Interviewer: We start with a nanobody designed against a bacteriocin immunity protein from Lactobacillaceae.

The target sequence is: MTFKKPDADWLHDSLSELLSNNIISDTEKSIFVSAKKALEKTKNDRSVVSLLKSQLTPLAINQKLTAVSVQFFNELSQRYIGPTGIGGRDVLFNI

The starting nanobody is: QVQLVESGGGLVQAGGSLRLSCAASGSTFFIVLFGWYRQAPGKQRELVAAIDDDYFYFYADSVKGRFTLSRDNAKNTVYLQMNSLKPEDTAVYYCNVFGQPQYWGQGTQVTVSS

This is the structural model for those sequences.
Amino acid sequence: MTFKKPDADWLHDSLSELLSNNIISDTEKSIFVSAKKALEKTKNDRSVVSLLKSQLTPLAINQKLTAVSVQFFNELSQRYIGPTGIGGRDVLFNI
Amino acid sequence: QVQLVESGGGLVQAGGSLRLSCAASGSTFFIVLFGWYRQAPGKQRELVAAIDDDYFYFYADSVKGRFTLSRDNAKNTVYLQMNSLKPEDTAVYYCNVFGQPQYWGQGTQVTVSS
Repeated sequence: MTFKKPDADWLHDSLSELLSNNIISDTEKSIFVSAKKALEKTKNDRSVVSLLKSQLTPLAINQKLTAVSVQFFNELSQRYIGPTGIGGRDVLFNI
Repeated sequence: QVQLVESGGGLVQAGGSLRLSCAASGSTFFIVLFGWYRQAPGKQRELVAAIDDDYFYFYADSVKGRFTLSRDNAKNTVYLQMNSLKPEDTAVYYCNVFGQPQYWGQGTQVTVSS
């Protein structure tokens, strides 16, 4: 499935790979299944990322993410800086 | 490699205020998720507050309404404003940067006297 946007294609491919890897928790699996379904249905990668961040951040701060999910969370956050994932930070920074 | 330096701790009377800072330095990606943890003598380290790159805030129930997080991304620094301090807030406070690897500061002592 192709969204003609590099980050959206990355997101779809990454969610598919995480779900096929089988080294994730049941909580992580539920989150990623829902995110993949939402991405395929709505094609709105920014809204899916906003939800993913909101669901994964509590797991991160409680040390409950598996290693592959930590890697995914780090990459997701670098590609989608801020609440909308828009380049308000391509600036500083915006950050 | 990231280094974290906490500052702003000290001795304060109950009801007083302190502002902790944690400055991150070194070569790194954009720092997404900062956390503050504390450890009192004889207790396990506990999460106090956390902030991410889209201004998500988490506060432990014991500090809600008294502690406020903020971040300055230009300086790679996170701040913890601690108001209405209580003796039970006495602990070493540690800054954390979430990731793989995770990074921890050396800690800063906060002592609240009655």

How does it sit?

Designer: The structures and binding effects here are all computed rather than measured. Numbering runs sequentially along each chain, not by an antibody scheme.

The binder's L33, L47, A50 and F58 gather around target I61, whose backbone hydrogen-bonds to binder Y37. In CDR3, F98 rests on a hydrophobic patch of target A60, L65, V70 and F73, while Q102 hydrogen-bonds to target Q63. In CDR2, D53 forms a salt bridge with target K53. CDR1 also covers target S77, Q78 and I81. This design is the incumbent until a variant beats it.

Interviewer: Do the binder edits L33F, F58W and F98M favour binding or disfavour it?

Designer: Disfavour it, by prediction. L33F and F58W enlarge side chains beside target I61, and F98M puts a flexible chain where a ring meets the hydrophobic patch. Crowding or poorer fit is plausible, but the variant has no reliable pose to show either.

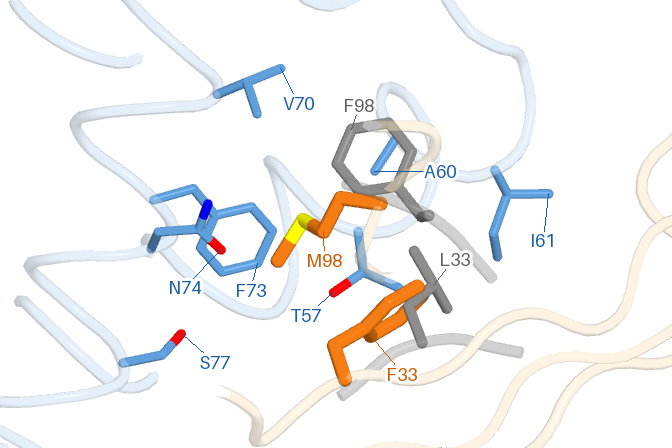
F98M and L33F near target T57, I61 and F73, with old side chains gray, new ones orange and target residues blue. These views use one predicted model apiece and draw its polar contacts as dashes; the text follows the consensus of the predictions, so the two can differ.

Interviewer: I'd welcome your opinion on whether F30L with G99A pushes affinity up or down.

Designer: Neither direction, the predictions suggest, so the incumbent stays. Leucine keeps F30's hydrophobic contact with target I81, though the backbone hydrogen bond to target Q78 goes. In CDR3, alanine only grazes target N74, much as glycine does.

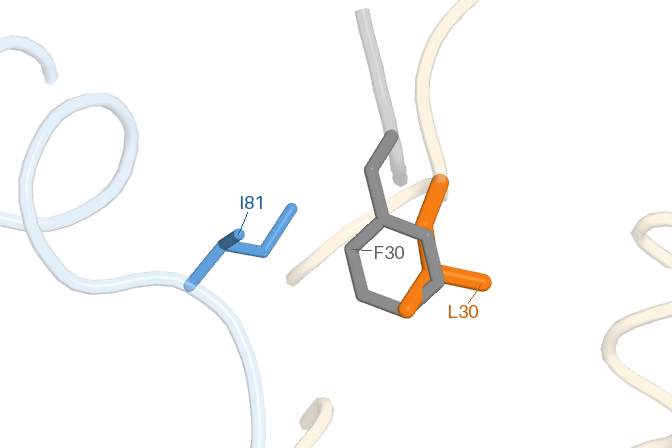
F30L beside target I81, with the old binder laid onto the new pose.

Interviewer: Do D52P, D53T and Y55R compromise recognition of the target?

Designer: Yes, predicted recognition is compromised. Threonine cannot replace D53's charge pairing with target K53. Binder D52 and Y55 have little direct contact, though proline and arginine could alter CDR2's shape and charge. With the pose uncertain, these are only possibilities.

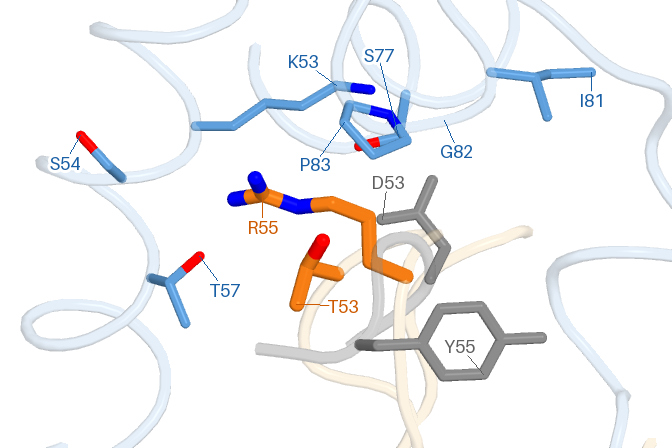
Y55R and D53T near target K53, T57 and G82.

Interviewer: Is the F29Q, D53H, Q102H variant stronger or weaker than the incumbent?

Designer: Weaker, as modelled. It gives up a ring against target Q78, the acid facing target K53 and the amide bonded to target Q63. Its placement is too doubtful to say which change matters.

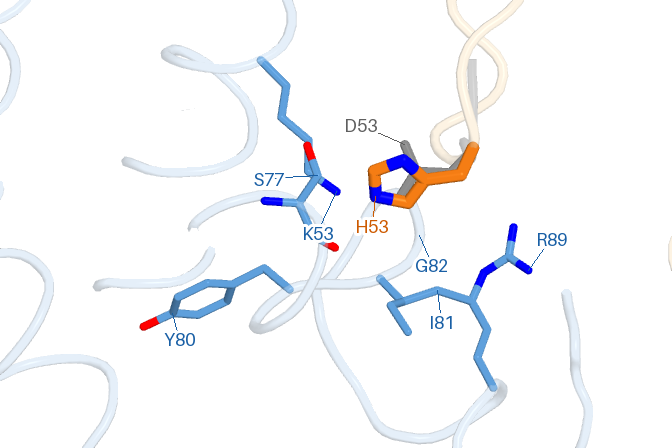
D53H near target K53 and G82, with the variant laid onto the earlier pose.

Interviewer: Do F30E, V32D and D53L favour binding or disfavour it?

Designer: They are predicted to disfavour it. Acids replace the CDR1 side chains lying against target I81 and S77, and burying charge is generally costly. Leucine also cannot form the salt bridge to target K53. No dependable pose confirms either explanation.

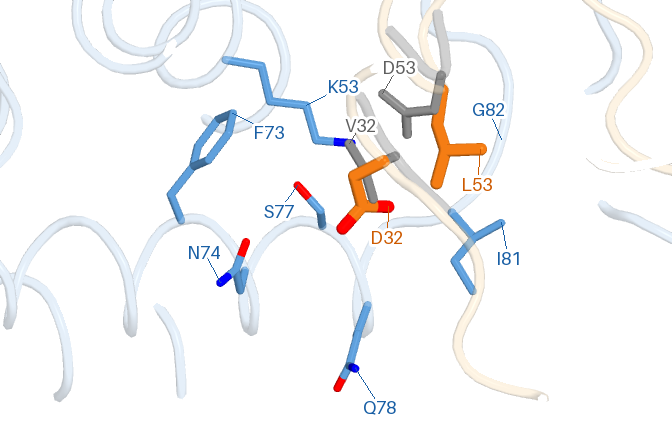
D53L and V32D near target K53, S77 and G82.

Interviewer: Would you say F30Q with F98I pushes affinity up or down?

Designer: Down, by computation. Glutamine is a more polar partner for target I81, and branched isoleucine may cover the patch around target F73 less well than a flat ring. The new contacts remain unresolved.

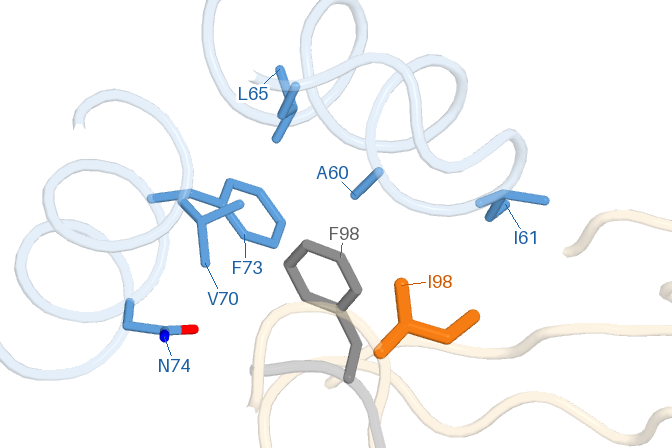
F98I among target A60, L65, V70 and F73.

Interviewer: Do D53S, F58L and F98H compromise recognition?

Designer: Yes, it is expected to suffer. The charge facing target K53 disappears, the side chain on target I61 shrinks, and a polar ring replaces the one on the hydrophobic patch. No clear binding arrangement emerges, and the effects cannot be separated.

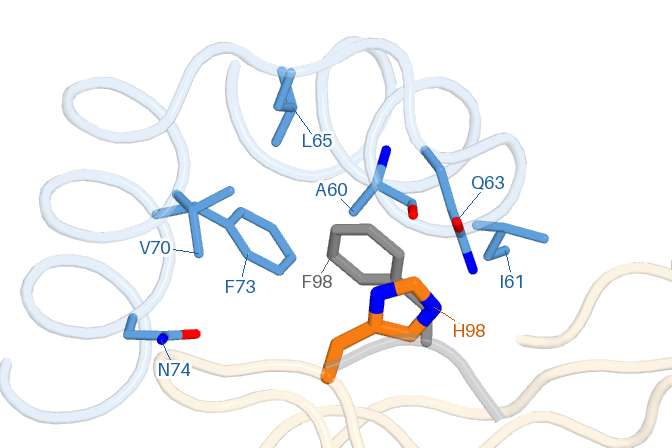
F98H near target A60, L65, V70 and F73.

Interviewer: Is the F29W, D53F, F98V variant a stronger or weaker binder?

Designer: Weaker, in the prediction. It adds bulk at the positions facing target Q78 and K53, removes the salt-bridging acid, and leaves less side chain for the hydrophobic patch. That reasoning rests on the old contacts, since the variant cannot be placed reliably.

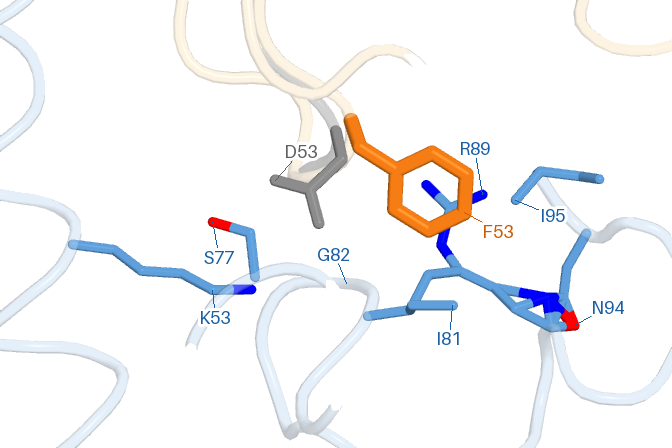
D53F near target K53, I81 and G82, with the variant laid onto the earlier pose.

Interviewer: Do F29W, L33F and F98Y favour binding or disfavour it?

Designer: Disfavour it, as computed. Each side chain grows, at positions facing target Q78, I61 and the hydrophobic patch respectively. Extra bulk or a buried tyrosine hydroxyl might be responsible, but the geometry is uncertain.

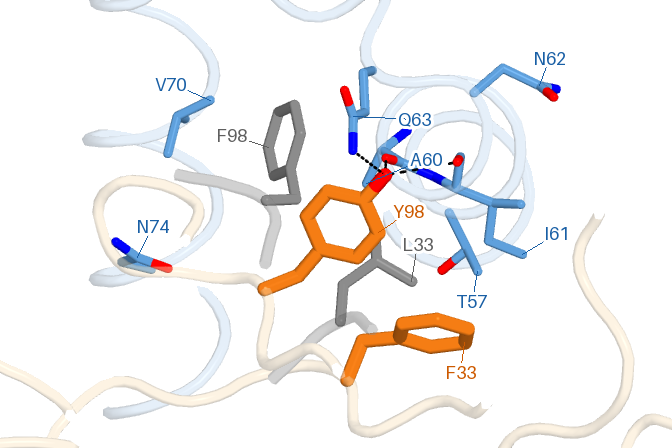
F98Y and L33F near target T57, A60, I61 and V70.

Interviewer: What is your view of L33S, D53S and F58P: affinity up or down?

Designer: Predicted affinity goes down. Binder L33 and F58 both cover target I61, so serine and proline probably strip away that cover, and proline may distort the backbone. The acid facing target K53 goes too. Again, no trustworthy pose results.

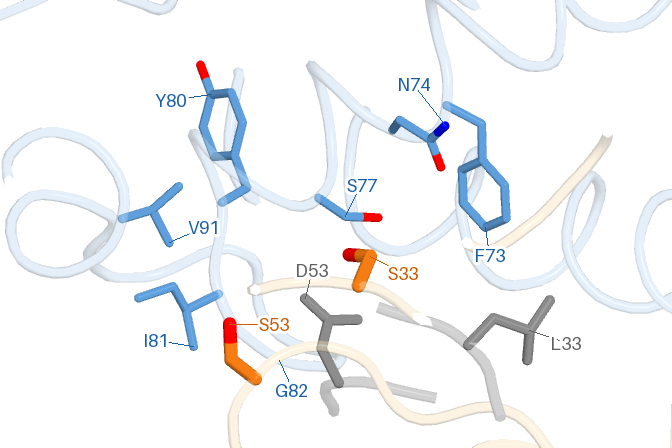
D53S and L33S with target F73, S77, I81 and G82.

Interviewer: Does F29S with F98W compromise recognition?

Designer: No, modelled recognition is about the same, and the edits are not kept. Tryptophan covers the same hydrophobic patch as phenylalanine, suggesting room for a larger ring, while serine only brushes target Q78. As the pose shifts, binder F30 gains contact with target S77 but loses its bond to Q78, and binder A50 leaves target I61.

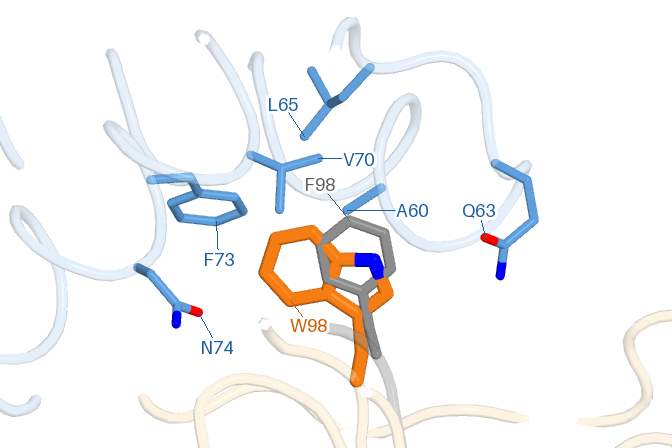
F98W among target A60, L65, V70 and F73.

Interviewer: Is the F30L, F56W, Q102E variant stronger or weaker than the incumbent?

Designer: Weaker, by prediction, with no settled pose. F30L is tolerated alongside G99A, so suspicion leans toward the larger ring by target T57 or the new charge by target Q63, although neither is tested alone.

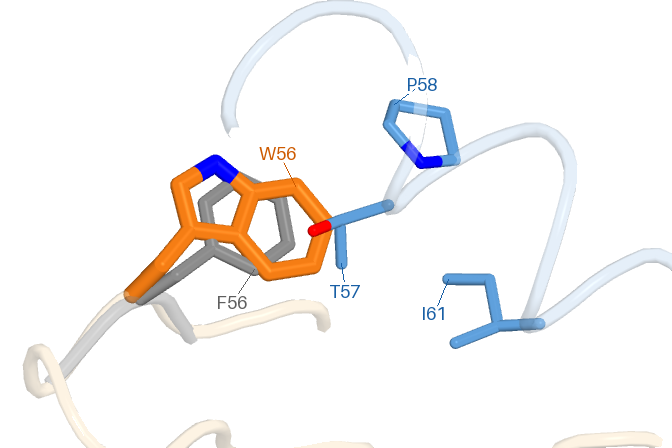
F56W near target T57, P58 and I61, with the variant laid onto the earlier pose.

Interviewer: Does F29L with F56L favour binding or disfavour it?

Designer: Neither, it seems from the modelling. Binder L29 meets target I95 instead of Q78, and position 56 lets go of target T57. In the shifted pose, binder I31 reaches target F93, and binder F30 trades its hydrogen bond for packing against target S77 and Q78. Gains may offset losses, and the incumbent stays.

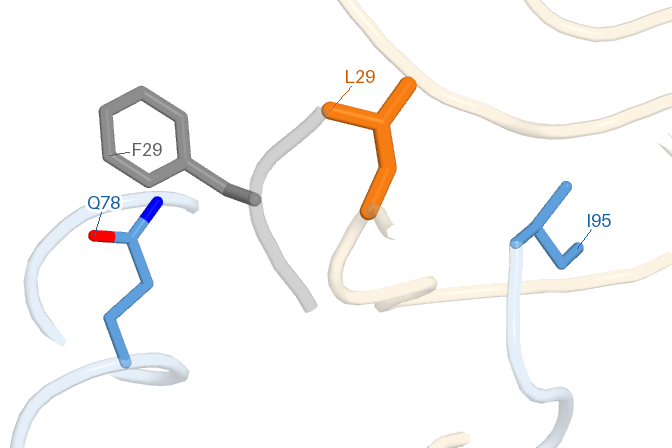
F29L with target Q78 and I95.

Interviewer: In your opinion, does F98A with G99H push affinity up or down?

Designer: Neither direction, as predicted, so the start remains the incumbent. Alanine retains only target F73 from the patch, but H99 lies against target N74 and makes a backbone hydrogen bond to it. The binder shifts, bringing its P101 onto target V70 while losing the salt bridge to target K53 and Q102's bond to target Q63. The new CDR3 contacts may compensate.

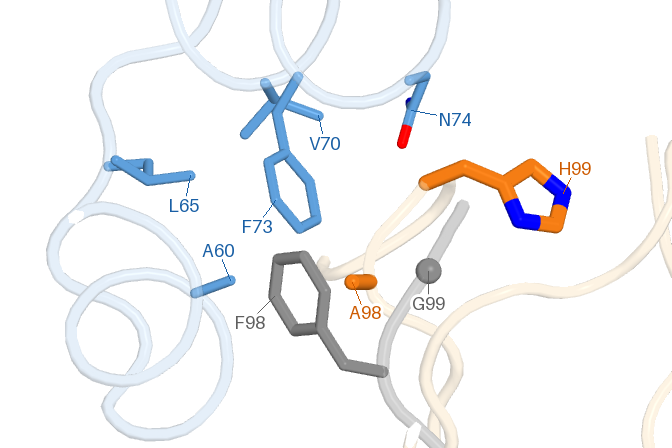
F98A and G99H near target V70, F73 and N74.

Interviewer: Does D53S with Y55G compromise recognition?

Designer: No, predicted recognition improves greatly, and this becomes the incumbent. Serine gives up the salt bridge to target K53 and the bond to the target's G82 backbone, merely skimming target S77 and L92. Position 55 has no lasting contact before or after.

The pose shifts: binder F29 gains target I95, and binder F30 settles against target S77 and Q78, losing its backbone bond to the latter. Binder V32 leaves target S77, and binder L33 leaves target T57. Perhaps a smaller, more flexible CDR2 lets the nanobody seat better. Neither edit earns sole credit, and D53S also occurs in losing variants.

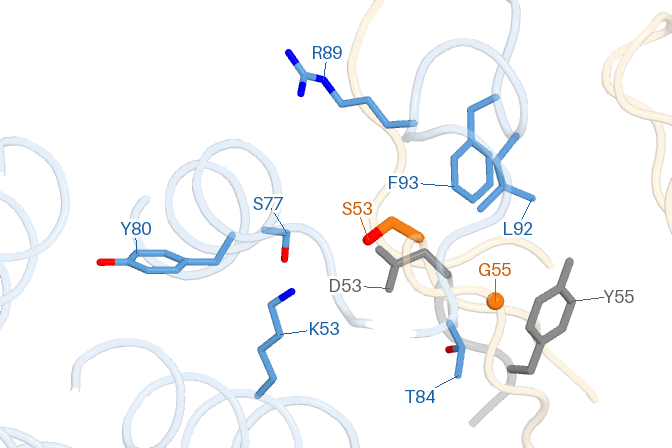
D53S and Y55G with target K53, S77 and L92.

Interviewer: Is the G26Y, F30Y, Q102E variant stronger or weaker than this incumbent?

Designer: Far weaker, as modelled. Y30 keeps the packing and adds target R89 and a bond to the target's S77 backbone, while binder L33 gains target A60 and I61. But E102 loses the hydrogen bond to target Q63, and Y26 finds no steady partner where glycine grazes target I95. The shift also takes binder F29 off target I95 and binder Q100 off target N74. These losses apparently outweigh the gains.

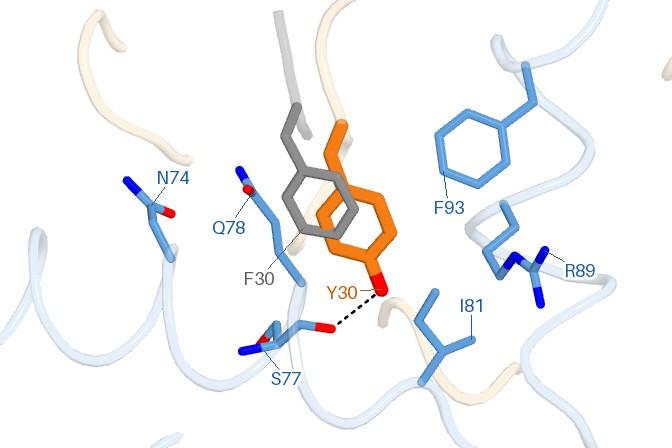
F30Y near target S77, Q78 and R89.

Interviewer: Does V32A with G99A favour binding or disfavour it?

Designer: Disfavours it, by computation. In the incumbent, V32 nestles against target F73 and N74, whereas alanine reaches only F73. A99 hardly meets target N74. Lost valine packing is a plausible cause, despite new contacts elsewhere with target F93, G88 and A60, but V32A is not isolated.

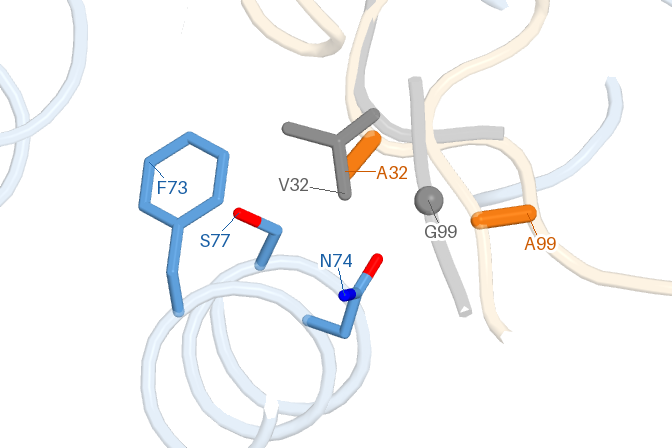
V32A and G99A near target F73, N74 and S77.

Interviewer: I'd welcome your opinion on whether G99A, P101G and Q102N push affinity up or down.

Designer: Up, in the prediction, and these edits join the incumbent. A99 now makes a backbone hydrogen bond to target N74, and binder Q100 exchanges packing on that residue for a backbone bond to target Q71. G101 comes lightly against target V70, while the shorter N102 loses the bond to target Q63. Since G99A makes no such bond in earlier variants, removing proline may be what lets CDR3 align its backbone.

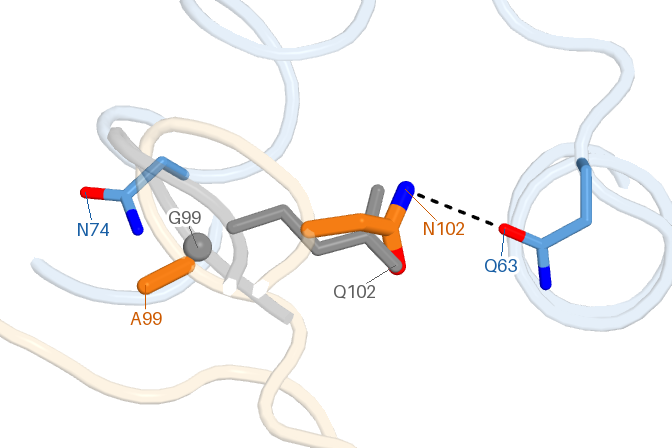
G99A and Q102N with target Q63 and N74.

Interviewer: Does L33H with F34I compromise recognition?

Designer: Yes, severely, according to the prediction. Histidine presses against target A60 and I61, which leucine only brushes, putting a polar group on a nonpolar surface. Position 34 trades aromatic contact with target F93 for contact with target L92. Binder Y37 gains packing on target I61, but binder Q100 loses its bond to target Q71. Either edit could be responsible.

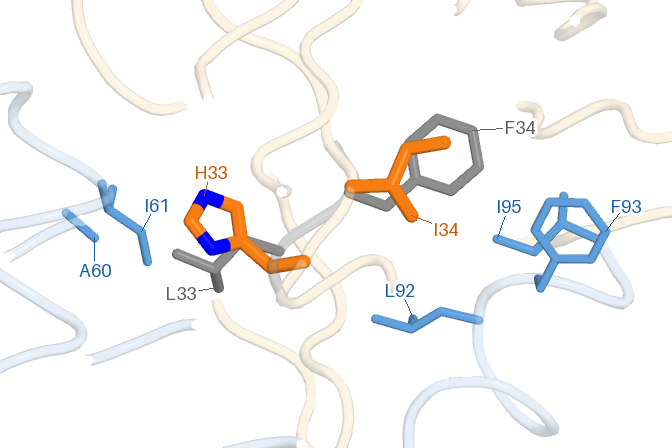
L33H and F34I near target A60, I61, L92 and F93.

Interviewer: Which design comes out best overall?

Designer: The one carrying D53S, Y55G, G99A, P101G and Q102N. It is predicted to bind far better than the start, with a confidently modelled interface.

Its sequence is: QVQLVESGGGLVQAGGSLRLSCAASGSTFFIVLFGWYRQAPGKQRELVAAIDSDGFYFYADSVKGRFTLSRDNAKNTVYLQMNSLKPEDTAVYYCNVFAQGNYWGQGTQVTVSS

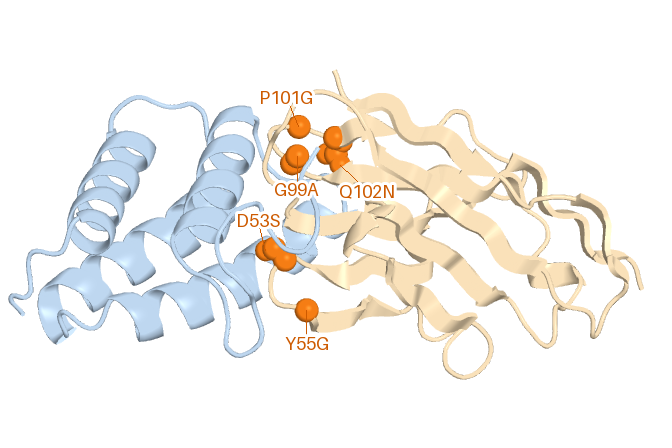
The final complex, with the target pale blue, the binder pale orange and side chains that differ from the start as orange spheres.

Interviewer: What does this target want from a binder?

Designer: The predictions favour hydrophobic cover over its nonpolar surfaces. Binder F98 covers target A60, L65, V70 and F73, although tryptophan, or alanine beside H99, holds level in particular combinations. Binder L47 and F58 cover target I61, binder I31 and F34 meet target F93, and binder V32 fits against target F73 and N74. The ring of binder F30 lies along target S77 and Q78.

Around that packing, they favour well-placed polar partners. Binder T28, Y37 and N73 bond to the target backbone at I95, I61 and V91 respectively, and binder D54 supplies the acid for target K53. Small residues at binder positions 53 and 55 accompany the largest gain, and a CDR3 with A99, G101 and N102 makes backbone bonds to target N74 and Q71.

They disfavour combinations that put acids at binder positions 30, 32 or 102, trim V32, replace L33 and F34 together, or disturb several hydrophobic contacts at once. Those warnings all come from grouped edits, so judge the whole pose: here a variant can lose a salt-bridging residue and improve, or gain a hydrogen bond and fall far behind.